Q: The site on this target, a DJ-1/PfpI domain-containing protein, sets leucines, prolines and an isoleucine beside a cluster of charged side chains. How does a helical minibinder of 87 residues cover the greasy part while satisfying the polar part?

Target: MAQHIVKIGVYIPGDAQLLDVACVDVLGMMSSDYMTAAGLPEQLVAVAPMVNIVYITTVETMAKKAVQLTSSMTMVPTHDILHPDVQPGKLDVVVIPGPAPDLVLASDDREFLRRHAEEPATDILSICTGIYVCGQAGILAGKKACGPRDLQGDIAAKFPGVTLLGDTQRWAHDGNLWSSGGITNGNDMVAAYARASKHFPPPVVELACSIADVGERGQMYDS

Starting binder: NRQFRRFLRQMRRLFRVLEEMVKEALDADPGASEELREFLDEMRAFLRRFFERKKRQLGVDEEEEEEFEEFAAENFAELYEIVDSYQ

Predicted starting complex, target first:
Amino acid sequence: MAQHIVKIGVYIPGDAQLLDVACVDVLGMMSSDYMTAAGLPEQLVAVAPMVNIVYITTVETMAKKAVQLTSSMTMVPTHDILHPDVQPGKLDVVVIPGPAPDLVLASDDREFLRRHAEEPATDILSICTGIYVCGQAGILAGKKACGPRDLQGDIAAKFPGVTLLGDTQRWAHDGNLWSSGGITNGNDMVAAYARASKHFPPPVVELACSIADVGERGQMYDS
Amino acid sequence: NRQFRRFLRQMRRLFRVLEEMVKEALDADPGASEELREFLDEMRAFLRRFFERKKRQLGVDEEEEEEFEEFAAENFAELYEIVDSYQ
């Protein structure tokens, strides 16, 4: 693998669960910059990617210059959905942390996400209630997916045509869609994603997972 | 201790992917053995430092420390054998 830039967009349309965002940091630890600071051999750093992470929100929320996360955290978004650098085809990964489950997306945001999901080289990583965002964007029909374990019935009622695996699985992968149950299930999903992806050299992935202490629990819930 | 066992599982996975990477590099360029030996030397030095940090974090006892050192020595010996077999 030659060194390249992995372009990650984190889509937060209003608010988000802070711990759902943590998985993004696991991917960022797989960067050449992080691995240089960690003291990895130069030969391995040379094949680790640069990782460029942007935080994307709605036009309305961007005007406020503030995205609310749980635990009283406020972050400054970097882009709205109109920015030329985040248009479909410009991102390798779109991460969707869980918002309030009653969030309703505007039609422009639904279209933005749908078009990204249609890009063959773009992977969608949905954590927790991020699956409701995917559903509103029209991404779930015909897919196998997971969401929060206790919300499978509600998701099925709202988004018919999805095959929900979340009663038994902590995450699912179908084509370019990765989806997980809540909170720290997303960290283990991202470890699985990175292991399957060609973006990250396998030794870099394993070292990042070891440093972060993620990626050891299996895909299935216990019982 | 449970945290040490978890760390060992992580390291087994690391060595498996290192082995795959070394084999793929040699398959692509059998003349890469000198560069790969140098890489393995650097990787061994790195993992020694990495384990020293983990040892402090995990409270590893003397028996566990010896177990990791044997584990690492055995896995690097296998990697060096792979590299040397292409010479």

A: Nothing here has been made or assayed, so every structure and every effect on binding is a prediction. The binder's first helix sets Arg6, Arg9, Gln10 and Arg13 against the polar patch around target Glu206, Asp213 and Glu216, while its Leu14, Val17, Leu18 and Met21 gather around target Pro203. Its second helix lays Phe39, Met43 and Phe46 along the target's Gly39–Pro41 loop, with binder Phe50 on target Ser210 and Ile211.

Q: With that as the working design, what do the binder mutations Val17→Leu and Glu42→Asp do?

A: This candidate comes out behind in the prediction. Leu17 keeps target Pro202 and Pro203 but leaves Glu206, while Asp42 still meets Pro41. Binder Gln10 also loses its hydrogen bond to target Asp213, so the longer leucine may be nudging the first helix.

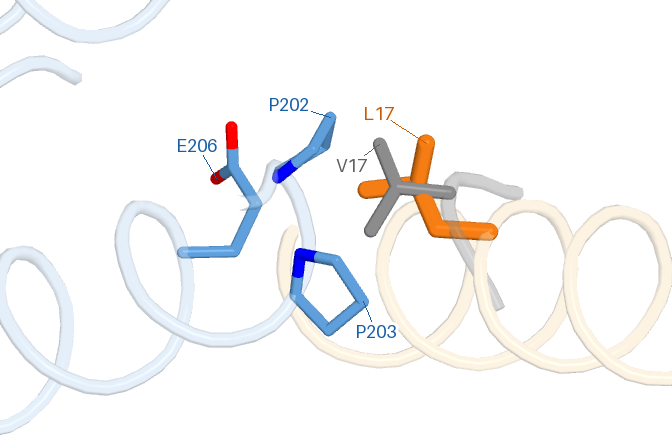
Val17→Leu beside target Pro202, Pro203 and Glu206, with the old side chain gray, the new one orange and target residues blue. In every panel, a dashed line is a polar contact in that particular model; the discussion ignores those that don't recur across predictions.

Q: What about Leu14→Ile with Phe46→Tyr?

A: Computed binding goes down. Ile14 loses target Pro203, and Tyr46 keeps Gly39 and Leu40 but gives up Pro41 and Leu207. Phenylalanine bridges the target's loop and helix here, and the added hydroxyl may sit poorly among their nonpolar side chains.

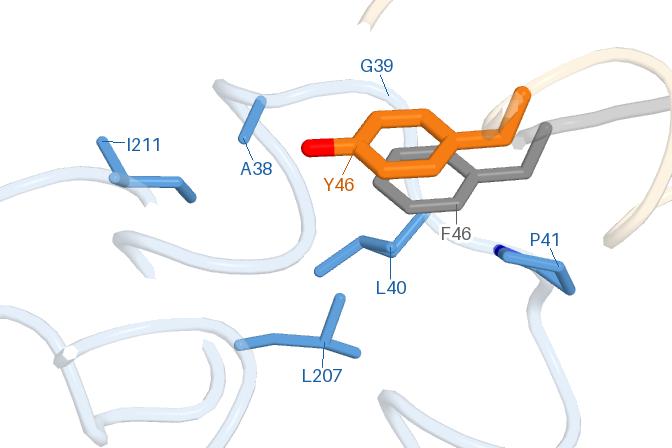
Phe46→Tyr among target Gly39, Leu40, Pro41 and Leu207.

Q: And Met43→Asp with Phe50→Leu?

A: The modelled interface deteriorates sharply, leaving no reliable placement for the binder. Met43 originally covers target Pro41, and Phe50 covers Ser210 and Ile211. A charge against proline or a smaller cover for isoleucine could each be costly.

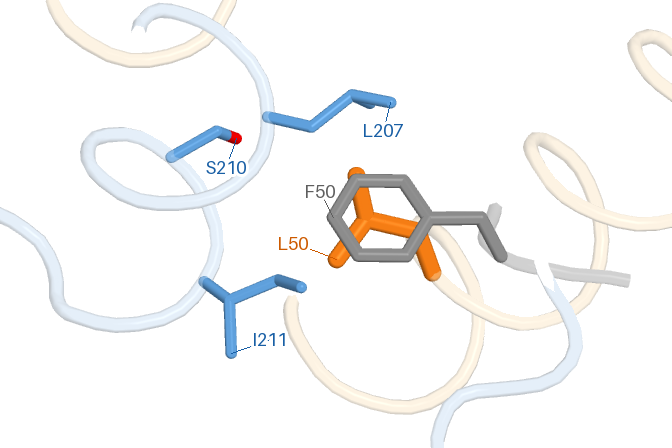
Phe50→Leu near target Leu207, Ser210 and Ile211.

Q: How do Arg6→Val and Arg13→Met fare?

A: They come out far behind in the prediction. Val6 loses the salt bridge and backbone hydrogen bond to target Asp213, and Met13 cannot pair with Glu206 or Glu216. Removing a positive charge near target Arg195 apparently does not make up for that.

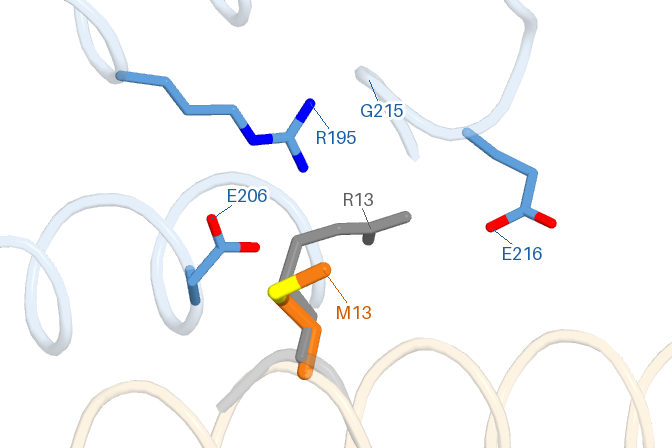
Arg13→Met beside target Arg195, Glu206 and Glu216.

Q: Suppose the mutations are Gln10→Tyr and Phe39→Gln?

A: Computed binding falls steeply. Tyr10 spreads across more of the target, hydrogen-bonding to Asp213 and the Val214 backbone, though no longer to Ser210. Gln39 loses target Pro41, and binder Lys54 loses its bond to the Ser210 backbone. Added contacts in one place do not guarantee a better whole.

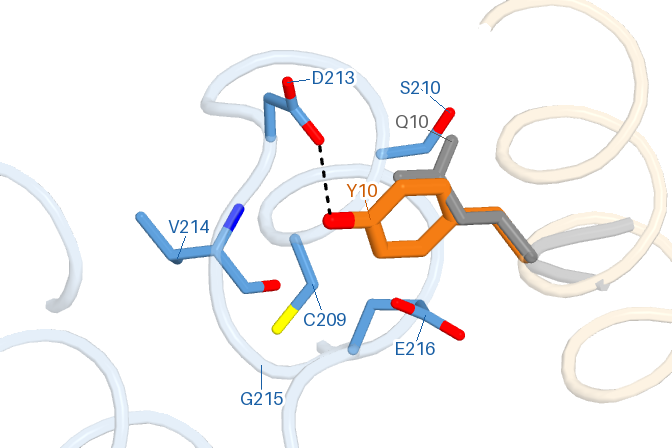
Gln10→Tyr near target Ser210, Asp213, Val214 and Glu216.

Q: What happens with Arg6→Ser and Phe46→Tyr?

A: The modelled interface deteriorates. Ser6 gives up target Asp213 and only grazes Glu216, while Tyr46 again loses Pro41 and Leu207. The repeat casts suspicion on tyrosine, although neither candidate isolates it.

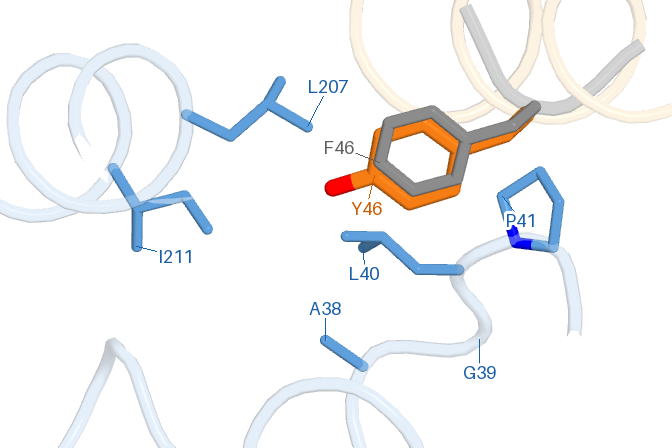
Phe46→Tyr facing target Leu40, Pro41, Leu207 and Ile211.

Q: And Phe39→Trp together with Met43→Glu?

A: That candidate lands far behind in the prediction, and it docks differently. Trp39 lies on target Leu40, Pro41 and Leu44, whereas Glu43 has no lasting contact. As with aspartate, an acid seems a poor substitute for methionine against proline, though the bulkier ring could also drive the shift.

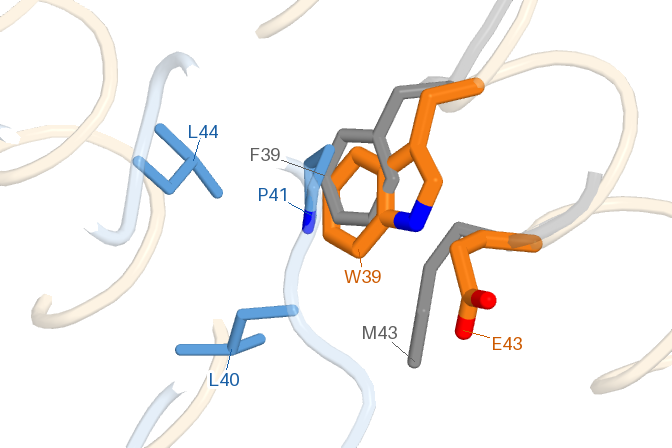
Phe39→Trp and Met43→Glu near target Leu40, Pro41 and Leu44, with the old binder laid onto the new pose.

Q: What of Arg6→Phe with Phe46→Leu?

A: Computed binding drops a long way, and the binder's position becomes uncertain. Phenylalanine cannot reproduce the arginine's pairing with target Asp213, and leucine offers less surface to span Leu40 and Leu207. Both plausibly matter.

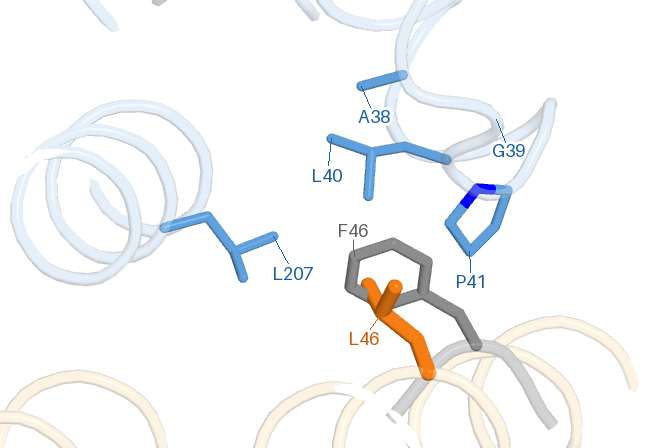
Phe46→Leu beside target Gly39, Leu40, Pro41 and Leu207.

Q: And if Phe46→Leu comes with Arg9→Gln?

A: Again the modelled interface deteriorates badly. Gln9 loses the salt bridge to target Glu216. Leu46 reaches Leu40 and Pro41 but not Gly39 or Leu207, and binder Leu14 and Leu18 slip off target Pro203. A smaller residue at 46 may unsettle both helices.

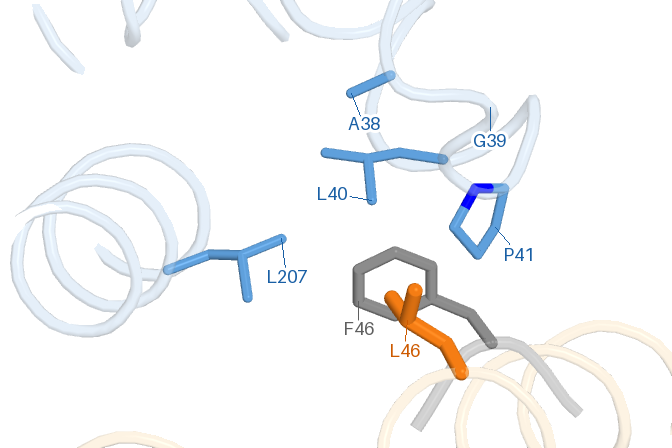
Phe46→Leu with target Ala38, Leu40, Pro41 and Leu207.

Q: How about Leu18→Tyr and Phe46→Arg?

A: The pair comes out far behind in the prediction, with no trustworthy docking. Arginine would bring a charge between target Leu40 and Leu207, and tyrosine might crowd Pro203, where the binder's leucine rests. Either could be responsible.

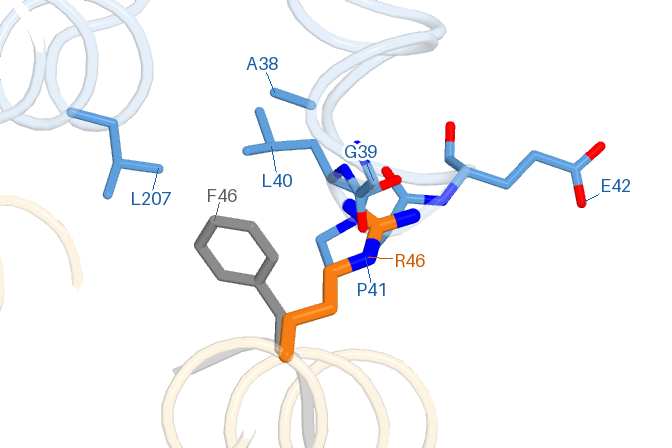
Phe46→Arg near target Leu40, Pro41 and Leu207, with the variant laid onto the earlier design's pose.

Q: What does Leu14→Ile do alongside Lys54→Arg?

A: Computed binding is about level, so the working design stays. Ile14 again loses target Pro203, but Arg54 hydrogen-bonds to the backbone of Ile211 as well as Ser210, and binder Glu35 reaches target Gln43. Isoleucine may be tolerated, or these gains may mask its cost.

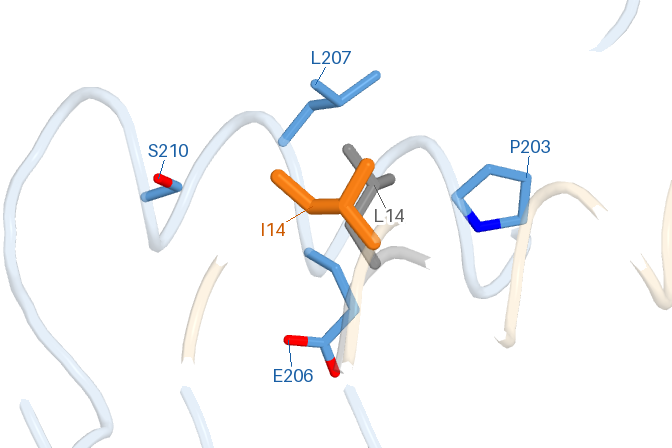
Leu14→Ile beside target Pro203, Glu206 and Leu207.

Q: And Leu14→Gln with Leu47→Phe?

A: The modelled interface deteriorates severely, and no dependable arrangement emerges. Glutamine puts a polar amide where leucine meets target Pro203 and Leu207. Binder Leu47 has no persistent target contact, so a ring there might instead disturb the binder's own fold.

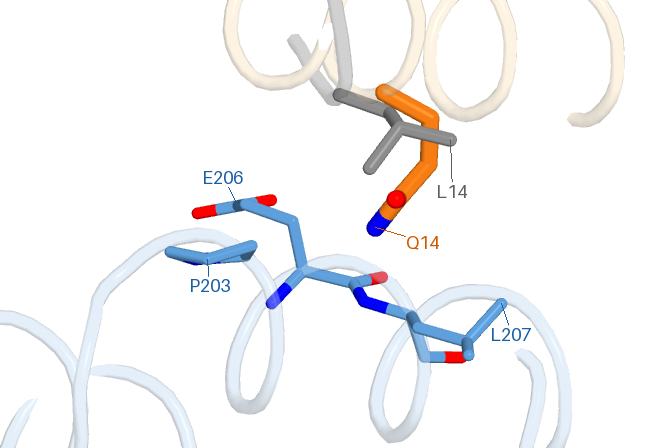
Leu14→Gln near target Pro203, Glu206 and Leu207.

Q: What follows from Phe46→Trp and Glu78→Arg?

A: This candidate comes out ahead in the prediction and becomes the working design. Trp46 keeps target Leu40 and Leu207, trades close contact with Gly39 and Pro41 for Ile211, and hydrogen-bonds to the Ala38 backbone. Indole offers both a broad nonpolar face and an NH donor, which probably suits this spot. Elsewhere, binder Glu35 gains target Gln43, while binder Gln10 loses target Ser210. Arg78, on the third helix, stays clear of the target, but an indirect contribution cannot be excluded.

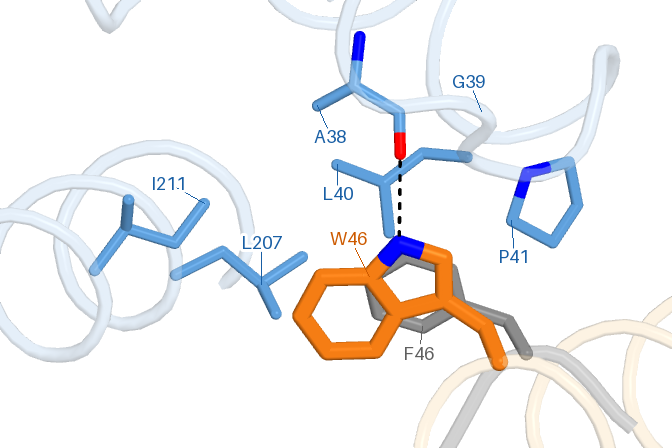
Phe46→Trp among target Ala38, Leu40, Leu207 and Ile211.

Q: On that background, what about Gln10→Leu and Glu35→Ala?

A: Computed binding holds steady, and neither mutation is kept. Leu10 still touches target Glu216 but loses the hydrogen bond to Asp213, and binder Arg13 loses its salt bridge to target Glu216. Ala35 retains the bond to target Gln43, which uses the binder's backbone. The contacts do not explain why the polar losses cost so little.

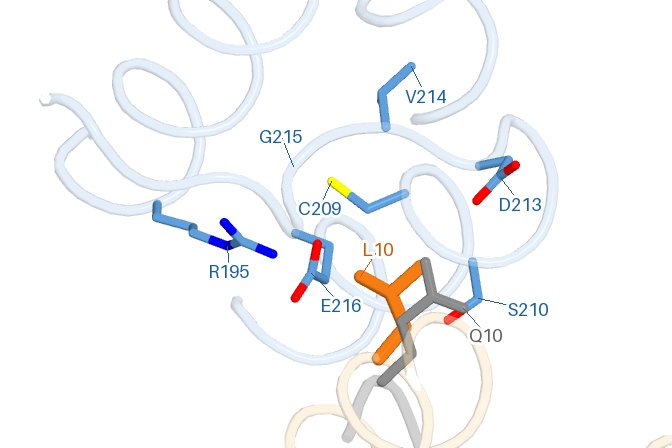
Gln10→Leu near target Ser210, Asp213 and Glu216.

Q: And Met11→Trp with Trp46→Thr?

A: Computed binding goes down heavily. Trp11 gains a hydrogen bond to target Ser210, which methionine only brushes. Thr46, however, merely skims the target's Gly39–Pro41 loop, losing Ala38, Leu207 and Ile211. The space left by the indole is the likelier cause.

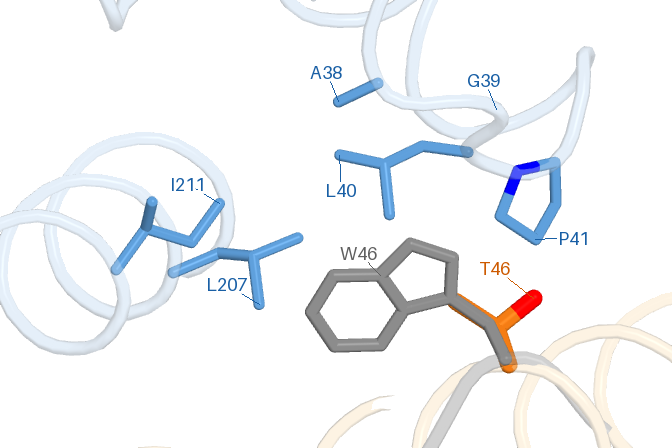
Trp46→Thr beside target Ala38, Leu40, Leu207 and Ile211.

Q: How do Glu35→Asn and Phe50→Trp compare?

A: The modelled interface is no better or worse overall, so the working design stands. Asn35 adds a side-chain hydrogen bond to target Gln43, while Trp50 keeps Ile211 but leaves Ser210. Position 50 seems to accept a larger ring without obvious benefit.

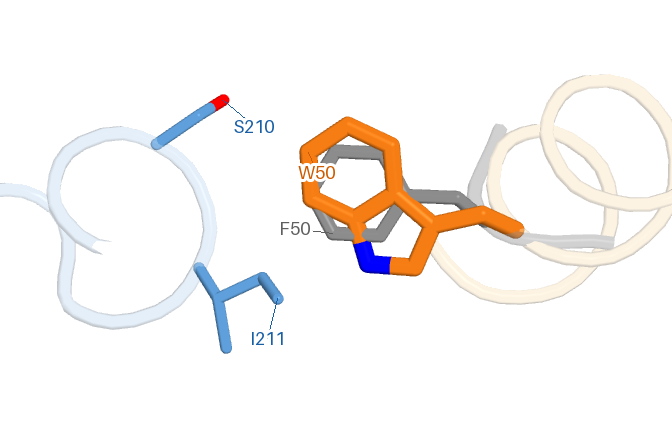
Phe50→Trp beside target Ser210 and Ile211.

Q: What about Met21→Phe and Leu36→Gln?

A: The modelled interface improves, and both mutations are kept. Phe21 extends methionine's contacts with target Leu44 and Pro203 to Gln43 and Val47, plausibly filling that largely nonpolar surface better. Gln36 hydrogen-bonds to target Gln43, where leucine has no regular contact, and binder Glu35 lets go of it. Binder Phe39 also gains target Leu44. The credit cannot be divided between the mutations.

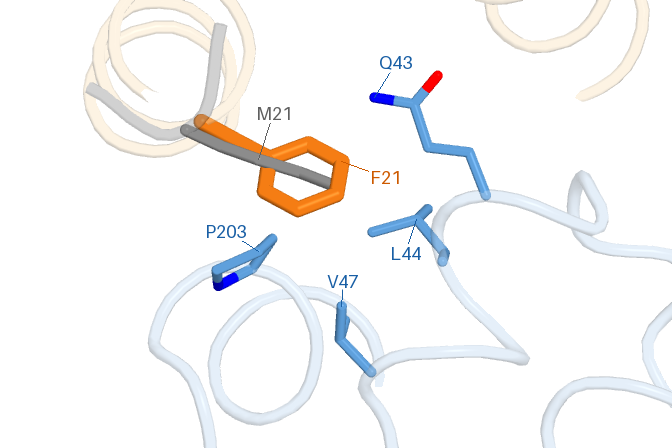
Met21→Phe among target Gln43, Leu44, Val47 and Pro203.

Q: Which design is best overall?

A: The one carrying Met21→Phe, Leu36→Gln, Phe46→Trp and Glu78→Arg. It comes out ahead of the start in the prediction, and its interface is modelled with confidence.

Final binder: NRQFRRFLRQMRRLFRVLEEFVKEALDADPGASEEQREFLDEMRAWLRRFFERKKRQLGVDEEEEEEFEEFAAENFARLYEIVDSYQ

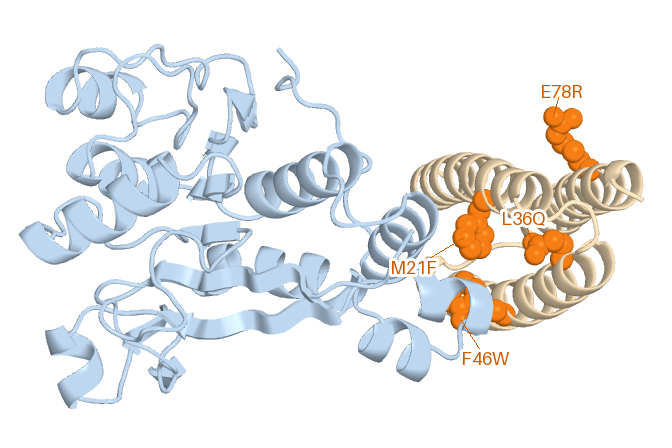
The whole final complex, with the target pale blue, the binder pale orange and side chains that differ from the start as orange spheres.

Q: So what does this target want from a binder?

A: The predictions favor a hydrophobic center with polar partners at its edges, though paired mutations make each assignment an inference. Binder position 46 appears to need a large aromatic spanning target Leu40 and Leu207, preferably tryptophan, which also bonds to the Ala38 backbone. Rings at binder positions 21, 39 and 50 cover target Leu44, Pro41 and Ile211, supported by nonpolar Leu14, Val17 and Met43 on the binder. Arginines at binder positions 6 and 13 complement target Asp213 and Glu216, and a glutamine at binder position 36 suits target Gln43. Binder positions 10 and 35 seem more forgiving.

The predictions disfavor small, charged or tyrosine side chains at binder position 46, acids at 43, glutamine at 14 or 39, and stripping arginines from the face that meets the acidic patch.